# Reshaping a nanobody against a bacterial response regulator

The target, a response regulator from Gammaproteobacteria, posed a mixed chemical problem. Its largely helical site placed acidic and basic side chains beside hydrophobic patches and exposed backbone. A binder had to cover the nonpolar surface while finding partners for the polar groups it shielded from water.

Target sequence: MFAKRYYLEQLNKVENDLLIDRNSIKIAIIDDKEVPYLDSLRRSGYNVQHYKDIEDFDMLKAYSVIVCDIKGVGKSFGSKLEGAYIIKEARKLYPEKYIIAMSSAVYKISVAKVIGVADDKIIRDVDVDKVLDSIDTAVNTMRSNRLRWLRLRDNLLNTHNVDIYDVWKIEQAFIVAMINKDKTKLEKNKTINHANDLVKGLLINFISGIIF

Starting nanobody (VHH): QVQLQESGGGLVQPGGSLRLSCAASGFTLDGYSMSWVRQAPGEGREWVSYIRIVFDITYYADSVKGRFTIARDNVKNTLYLLMDSLKSDDTAVYYCARAIKGFGGYGSLDALDVWGQGTQVTVSS

Predicted complex (target, then binder):
């Protein structure tokens, strides 16, 4: 078969031309205590919302970056893991979102294993500049549709064992959508429509987050 | 300039050991996931091991589990691969690679943005 072939490298130039504004990247901070750097983040142009706790995971769909404290949150879920439970479930439901664990310096080995699904961790009472650097890295990662795709693709191949040819077909449609700045055909892609419900849901969530 | 430089490869007999080093310059390891990738002659690249340094979580391909150990020295800003019980199948060029910032290194070669030049490991009698 003579397949037209697209490569992810073609997106490097496209994304330079489509620099997504940092205020389009929504940040949820889940922390039962005050967030003393919150106003500083907002003045720097970050789109941040503070939650003292959450009652479900659907509200996280609107956010690209999730900063979650390990202690004092997650009370609605009845788990001894507290905020680590939120981190674990958020990673499962939203494999492409950026998750930052916020912790004290000392915590149990069992908690350490669970929060290892996060992308980064920050110590609560450490230098504010390190906190800001972690958030800036998260926002810059989520400003890239290509990096978000790579994160989801890895999850599809390695966690959900999706057939590599099916992933390749979806990736071809994704690249075309980025080049044309039009996700309509990607939204209607046949390979996506025939995926199992879990995989289809992950892909629909990813596509809904694509901004031009 | 961001750079990775491997060393410590060489010729070793089956059952022997080697330690590969990867010196990083222009960035600090502590913010990244770092990988070892190998390529045997005429073959594609095979992912060997990675470490998510901020969490100190390691992972190994099944073909090297129990024989290879990934480690780091943050003071020297250096990544290591300790290889024990080497087999002829381990003959390859070994590359050190850095994942794109913010990417966990879940086995995707496309997410590796900085590569070393490679160091040859040859396991032969």
């Amino acid at each position: 078969m003579f397949a037209k072939r697209y490569y992810l490298e073609q997106l490097n130039k496209v994304e330079n031309d489509l620099l997504i504004d940092r205020n389009s990247i929504k940040i949820a901070i889940i922390d039962d205590k005050e967030v003393p750097y919150l106003d500083s983040l907002r003045r720097s142009g970050y789109n941040v919302q503070h939650y003292k706790d959450i009652e479900d995971f659907d509200m996280l769909k609107a956010y690209s970056v999730i900063v979650c404290d390990i202690k004092g949150v997650g009370k609605s879920f009845g788990s001894k893991l507290e905020g680590a439970y939120i981190i674990k479930e958020a990673r499962k439901l939203y494999p492409e979102k950026y998750i930052i664990a916020m912790s004290s310096a000392v915590y149990k080995i069992s908690v350490a294993k669970v929060i290892g699904v996060a992308d980064d961790k920050i110590i609560r009472d450490v230098d504010v500049d390190k906190v800001l650097d972690s958030i800036d890295t998260a926002v810059n990662t989520m400003r890239s549709n290509r990096l978000r795709w790579l994160r989801l693709r890895d999850n599809l191949l390695n966690t959900h064992n999706v057939d590599i040819y099916d992933v390749w077909k979806i990736e071809q449609a994704f690249i075309v959508a980025m080049i044309n700045k039009d996700k309509t055909k990607l939204e209607k892609n046949k390979t996506i429509n025939h995926a199992n419900d879990l995989v289809k849901g992950l892909l629909i969530n990813f596509i809904s987050g694509i901004i031009f | 300039q961001v750079q990775l430089q491997e060393s410590g490869g060489g010729l070793v007999q089956p059952g022997g050991s080697l330690r590969l080093s990867c010196a990083a310059s222009g960035f600090t390891l502590d913010g990244y996931s770092m990988s070892w990738v190998r390529q045997a002659p005429g073959e594609g690249r095979e992912w060997v091991s990675y470490i998510r340094i901020v969490f100190d979580i390691t992972y190994y391909a099944d073909s090297v589990k129990g024989r290879f150990t990934i480690a780091r020295d943050n003071v020297k800003n250096t990544l290591y691969l300790l290889m024990d019980s080497l087999k002829s199948d381990d003959t390859a060029v070994y590359y050190c690679a850095r994942a794109i910032k913010g990417f966990g290194g879940y086995g995707s070669l496309d997410a590796l943005d900085v590569w070393g030049q490679g160091t040859q490991v040859t396991v032969s009698s």

Nothing was measured experimentally; all structures and binding effects are computational predictions. Numbering is sequential along each chain, not by an antibody scheme, and every mutation was in the binder.

In the starting model, the binder's CDR2 loop lay against target residues Ile115 to Lys121, while CDR3 reached the target helix bearing Leu147, Leu150, Arg151, Arg153 and Asp154.

## 1. Ile57→His + Phe103→Glu + Ser108→Asp

Predicted affinity fell sharply relative to the starting design. Binder Ile57 had touched target Gly116, Phe103 had rested against target Leu150 and Arg151, and Ser108 had hydrogen-bonded to target Arg153. The mutant could not be placed reliably. Putting a carboxylate against leucine was a plausible cost, though the mutations were not separated.

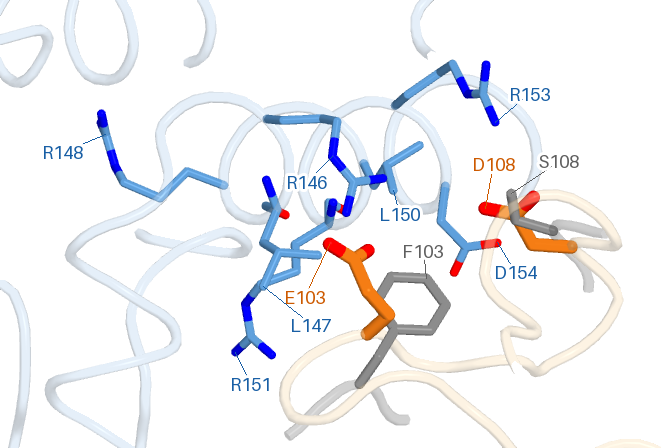
Phe103→Glu and Ser108→Asp are overlaid on the earlier pose near target Leu150, Arg151 and Arg153, with old side chains gray, new ones orange and target residues blue. In every panel, a dashed line is a polar contact in that particular model; the description keeps to bonds found in a majority of the models.

## 2. Gly31→Arg + Gly104→Thr

This mutant's computed binding was much weaker than that of the starting design. Neither glycine, in CDR1 and CDR3 respectively, had made a steady contact, and no dependable pose emerged after their replacement. The contacts did not explain the loss.

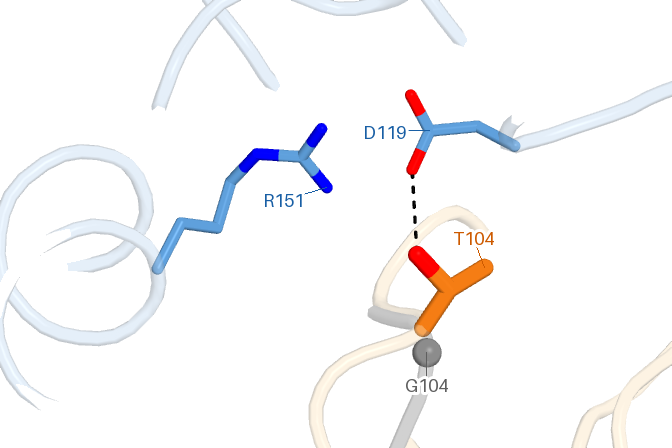
Gly104→Thr is shown beside target Asp119 and Arg151.

## 3. Lys101→Arg + Gly104→Thr

Under these mutations, the modelled interface became neither stronger nor weaker. Binder Arg101 kept the lysine's contact with target Thr137 and added a backbone hydrogen bond to target Thr141, while Thr104 settled against target Asp119. The added contacts brought no net benefit, and the starting design was retained.

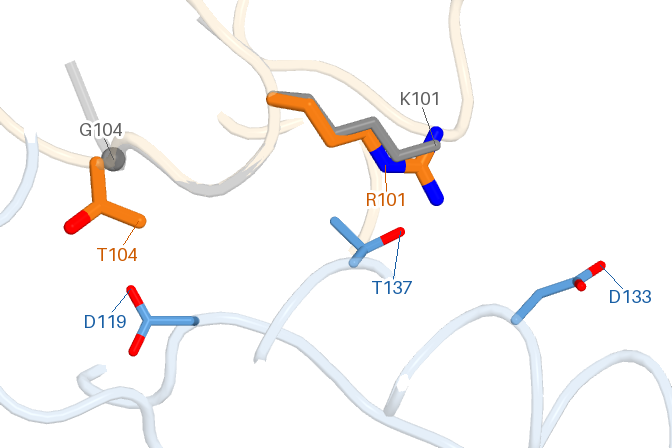
Lys101→Arg and Gly104→Thr appear with target Asp119, Asp133 and Thr137.

## 4. Gly102→Pro + Phe103→Tyr

This pair seemed to hurt predicted binding badly. The backbone of binder Gly102 had hydrogen-bonded to target Arg151, beside the Phe103 ring. The mutant had no trustworthy pose. Proline may have distorted the loop, or the tyrosine hydroxyl may have suited the partly hydrophobic patch poorly.

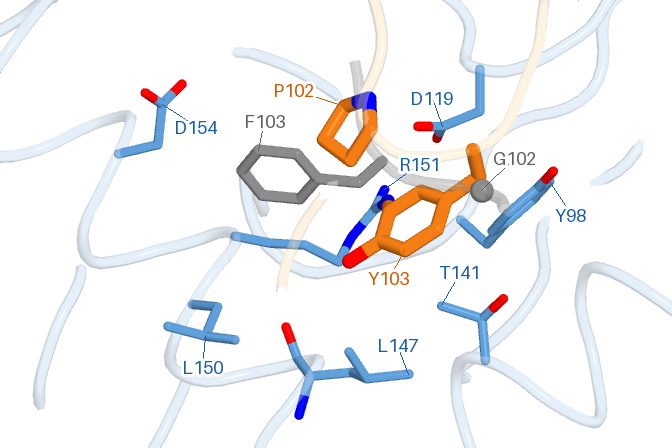
Gly102→Pro and Phe103→Tyr are shown near target Leu147, Leu150 and Arg151.

## 5. Gly31→Arg + Arg52→Lys

These mutations left the nanobody a weaker predicted binder. Binder Arg31 formed a salt bridge with target Asp120, and Lys52 preserved the hydrogen bonds to the target backbone at Gly116 and Ala118. However, binder Phe55 shifted from target Gly116, Ala118 and Asp120 toward target Tyr107 and Ala112. That rearrangement may have outweighed the new charge pair.

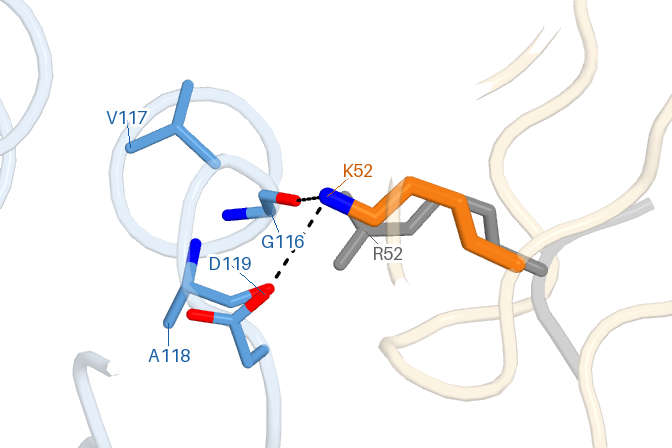
Arg52→Lys is drawn with target Gly116, Val117, Ala118 and Asp119.

## 6. Val54→Tyr + Phe55→Trp + Gly102→Tyr

Compared with the starting design, this mutant was predicted to reduce affinity greatly. Binder Val54 had leaned on target Lys121, Phe55 had covered the target stretch from Ile115 to Lys121, and Gly102 had bonded to target Arg151. No reliable pose remained. Every replacement added bulk, so crowding was a reasonable guess.

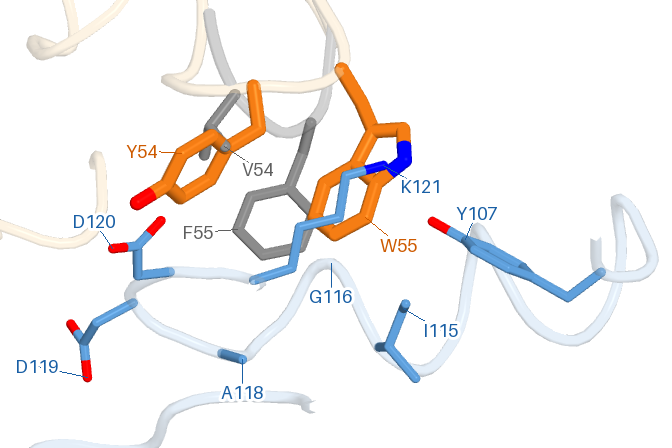
Val54→Tyr and Phe55→Trp are overlaid on the earlier pose near target Ile115, Asp120 and Lys121.

## 7. Gly31→Arg + Arg52→Lys + Asp110→Glu

Predicted affinity increased relative to the starting design. Binder Glu110 kept the aspartate's salt bridge to target Arg153, and added packing against target Leu8 and Leu150 and a backbone hydrogen bond to target Arg146. Binder Lys52 held the same backbone groups as arginine had, while Arg31 found no steady partner.

Only Asp110→Glu distinguished this mutant from mutant 5, so it earned the credit in this background. Its extra methylene probably let it reach the leucines without giving up the charge pair. All three mutations were carried forward.

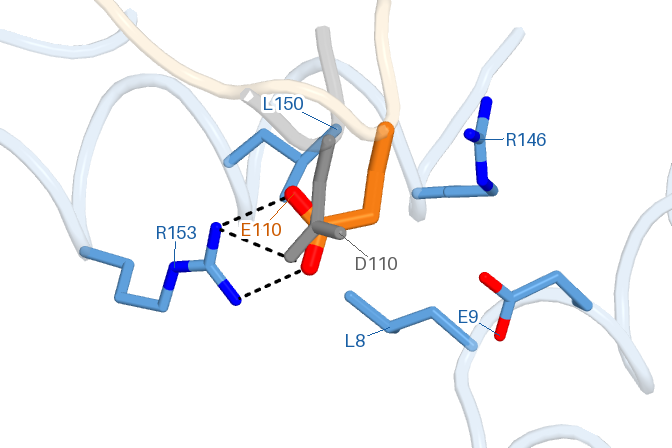
Asp110→Glu is shown among target Leu8, Arg146, Leu150 and Arg153.

## 8. Ile53→His + Gly104→Thr

Computed binding was stronger than that of the best design so far. Binder Ile53 and Gly104 had only grazed the target around Asp119. Now His53 hydrogen-bonded to that residue's backbone, and Thr104 both packed against it and hydrogen-bonded to it. Binder Tyr106 also gained a backbone hydrogen bond to target Asn158.

Polar partners from both loops apparently suited this aspartate. Thr104 had brought no evident gain in mutants 2 and 3, so any benefit from it probably depended on its neighbours. Both mutations were kept.

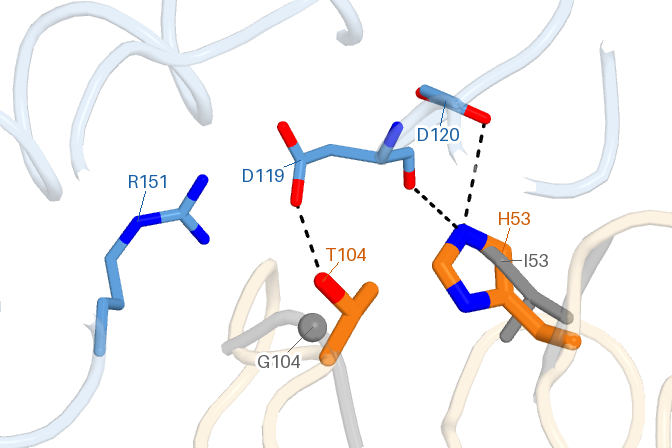
Ile53→His and Gly104→Thr appear with target Asp119, Asp120 and Arg151.

## 9. Lys52→Met + His53→Asn + Gly102→Leu

With these changes, the modelled interface became far weaker. Binder Lys52 and His53 had hydrogen-bonded to the target backbone from Gly116 to Asp119, while Gly102 had made only glancing contact. The mutant's position was uncertain. Methionine cannot donate lysine's hydrogen bonds, and leucine may not have fitted where glycine had.

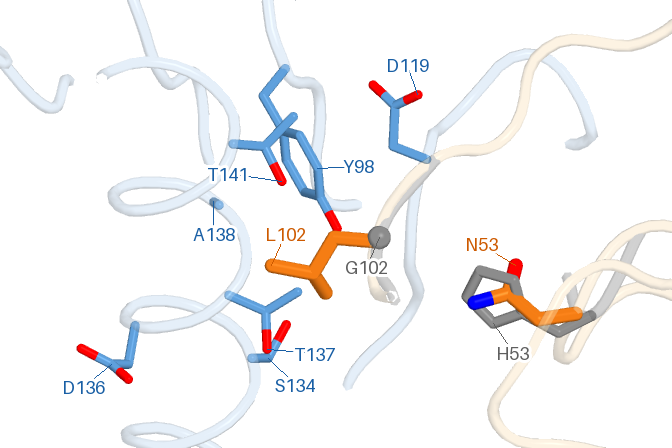
Gly102→Leu and His53→Asn are overlaid on the earlier pose near target Tyr98, Asp119, Thr137 and Thr141.

## 10. Lys101→Tyr + Gly102→Thr

This pair appeared to damage predicted binding severely. In the best design so far, binder Lys101 formed a salt bridge with target Asp133, which neutral tyrosine could not reproduce. Threonine also added a branched side chain at binder position 102. Without a credible pose, either explanation remained possible.

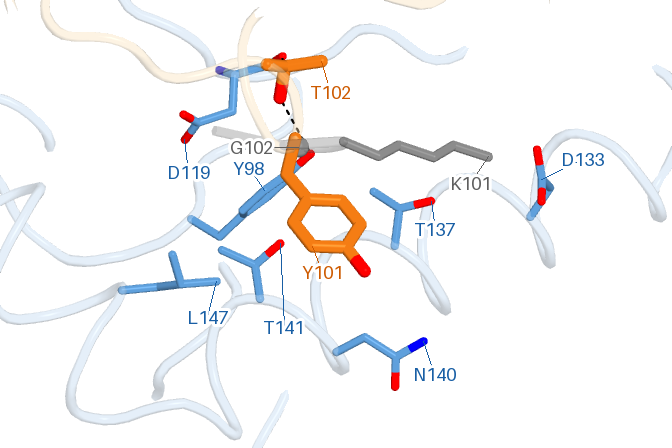
Lys101→Tyr and Gly102→Thr are drawn with target Tyr98, Asp133, Thr137 and Thr141.

## 11. Ile57→Leu + Gly102→Val + Tyr106→Met

These mutations made the nanobody a much weaker binder in the prediction. Binder Ile57 had brushed target Gly116, and Tyr106 had made backbone hydrogen bonds to target Asp154 and Asn158. As with every earlier Gly102 replacement, no convincing pose was found. This suggested that the loop needed glycine's small size or flexibility, although that position was never changed alone.

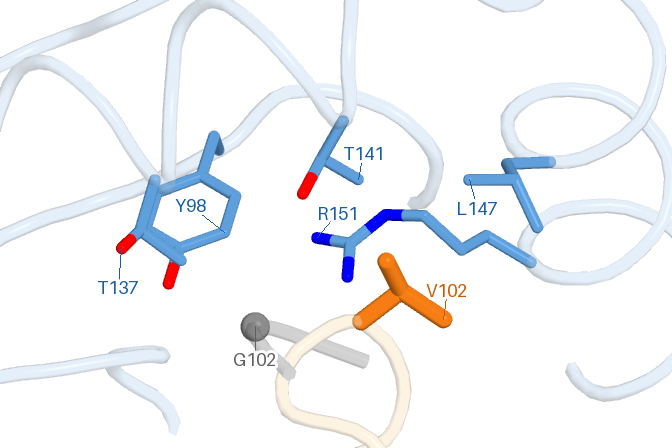
Gly102→Val is shown among target Tyr98, Thr137, Thr141, Leu147 and Arg151.

## 12. Val54→Thr + Ile57→Val

Compared with the best design so far, this pair was predicted to enhance affinity. Binder Thr54 lay against target Asp120 as valine had, and the shorter Val57 made firmer contact with target Gly116. Binder Phe55 returned from target Tyr107 and Ala112 to Gly116 and Ala118, and His53 gained contact with target Asp120, though Tyr106 lost its hydrogen bond to target Asn158.

Less bulk and a more polar neighbour for the aspartate may have helped CDR2 settle. Both mutations were carried forward.

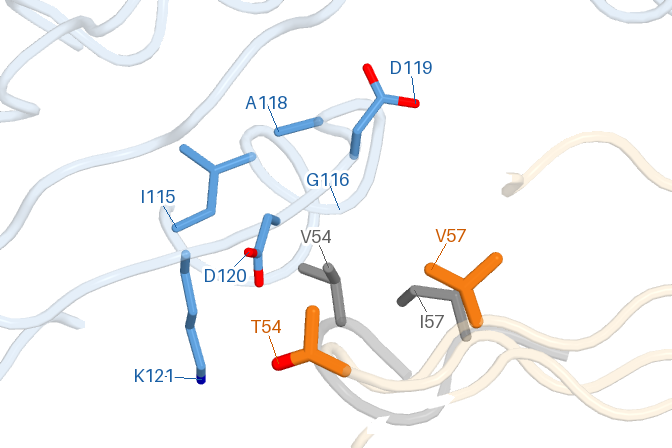
Val54→Thr and Ile57→Val appear beside target Gly116, Ala118 and Asp120.

## 13. His53→Arg + Tyr106→Asn

Predicted affinity dropped steeply relative to the best design so far. Binder Arg53 gained a salt bridge to target Asp120 but lost histidine's bond to the target Asp119 backbone. Asn106 scarcely reached target Asp154 and Asn158, which tyrosine had engaged, and binder Ser108 lost its hydrogen bonds to target Arg153 and Asp154. The new charge pair apparently could not repay those losses.

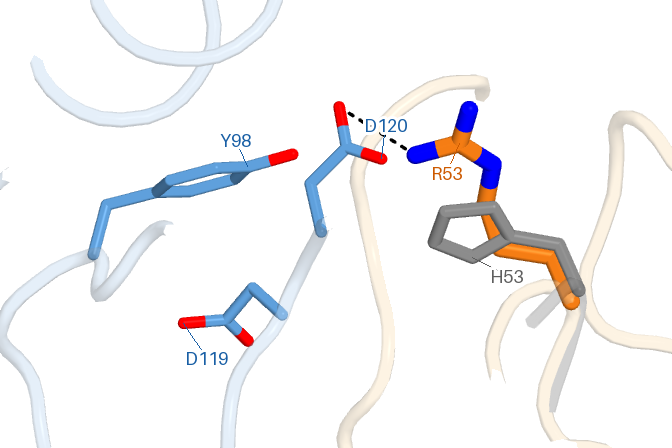
His53→Arg is shown with target Tyr98, Asp119 and Asp120.

## 14. Phe55→Trp + Phe103→Tyr + Ser108→Arg

Modelled binding was far weaker than that of the best design so far. Binder Trp55 reached target Ala101 and Tyr107 but left Ala118 and Asp120. Tyr103 gained a hydrogen bond to target Asp154 and lost contact with target Leu147. Arg108 gave up serine's hydrogen bonds and brought positive charge close to target Arg153, while binder Tyr106 lost its hold. Repulsion and disturbed packing probably both contributed.

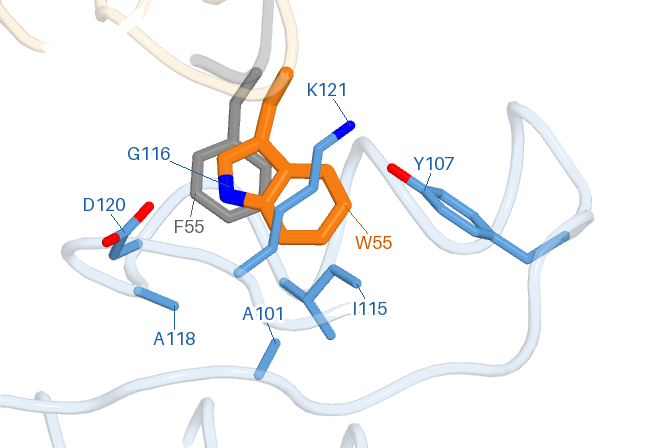
Phe55→Trp is drawn among target Ala101, Tyr107, Ile115, Gly116 and Lys121.

## 15. Phe103→Glu + Glu110→Tyr

Under this pair, the predicted interface weakened greatly. Binder Phe103 had covered target Leu147, Leu150 and Arg151, and Glu110 had paired with target Arg153. The mutant could not be positioned with confidence. Exchanging ring and charge likely mismatched both spots.

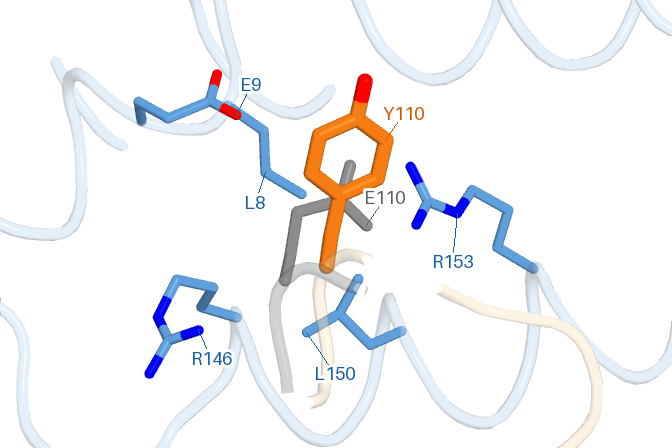
Glu110→Tyr is shown near target Leu8, Arg146, Leu150 and Arg153.

## What this target wants from a binder

Mutant 12 was the best design overall, with a confidently modelled interface and far better predicted binding than the start. It carried Gly31→Arg + Arg52→Lys + Ile53→His + Val54→Thr + Ile57→Val + Gly104→Thr + Asp110→Glu.

Final sequence: QVQLQESGGGLVQPGGSLRLSCAASGFTLDRYSMSWVRQAPGEGREWVSYIKHTFDVTYYADSVKGRFTIARDNVKNTLYLLMDSLKSDDTAVYYCARAIKGFTGYGSLEALDVWGQGTQVTVSS

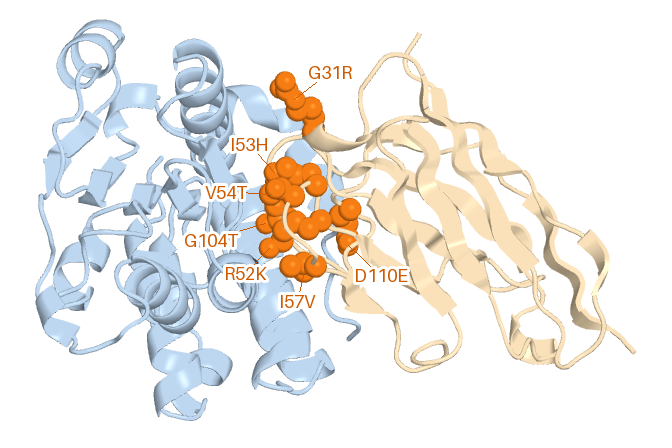
The final complex is shown with the target pale blue, the binder pale orange and side chains differing from the start as orange spheres.

Along target Ile115 to Lys121, the predictions favored hydrogen-bond donors at binder positions 52 and 53 (lysine and histidine), phenylalanine at 55, and compact threonine and valine at 54 and 57. Binder Thr104 supplied a hydroxyl for target Asp119, while Lys101 and Arg31 paired with target Asp133, although Arg31 never showed a benefit of its own.

Against the target helix, they favored binder Ile100 and Phe103 on the leucines, Tyr106 and the small Ser108 beside the polar residues, and Glu110 reaching both target Arg153 and nearby nonpolar surface.

They disfavored mutants that replaced binder Gly102, enlarged Phe55, made Phe103 more polar, put positive charge beside target Arg153, or traded established hydrogen bonds for a salt bridge. These warnings all came from combined mutations, so each one's individual cost remained uncertain.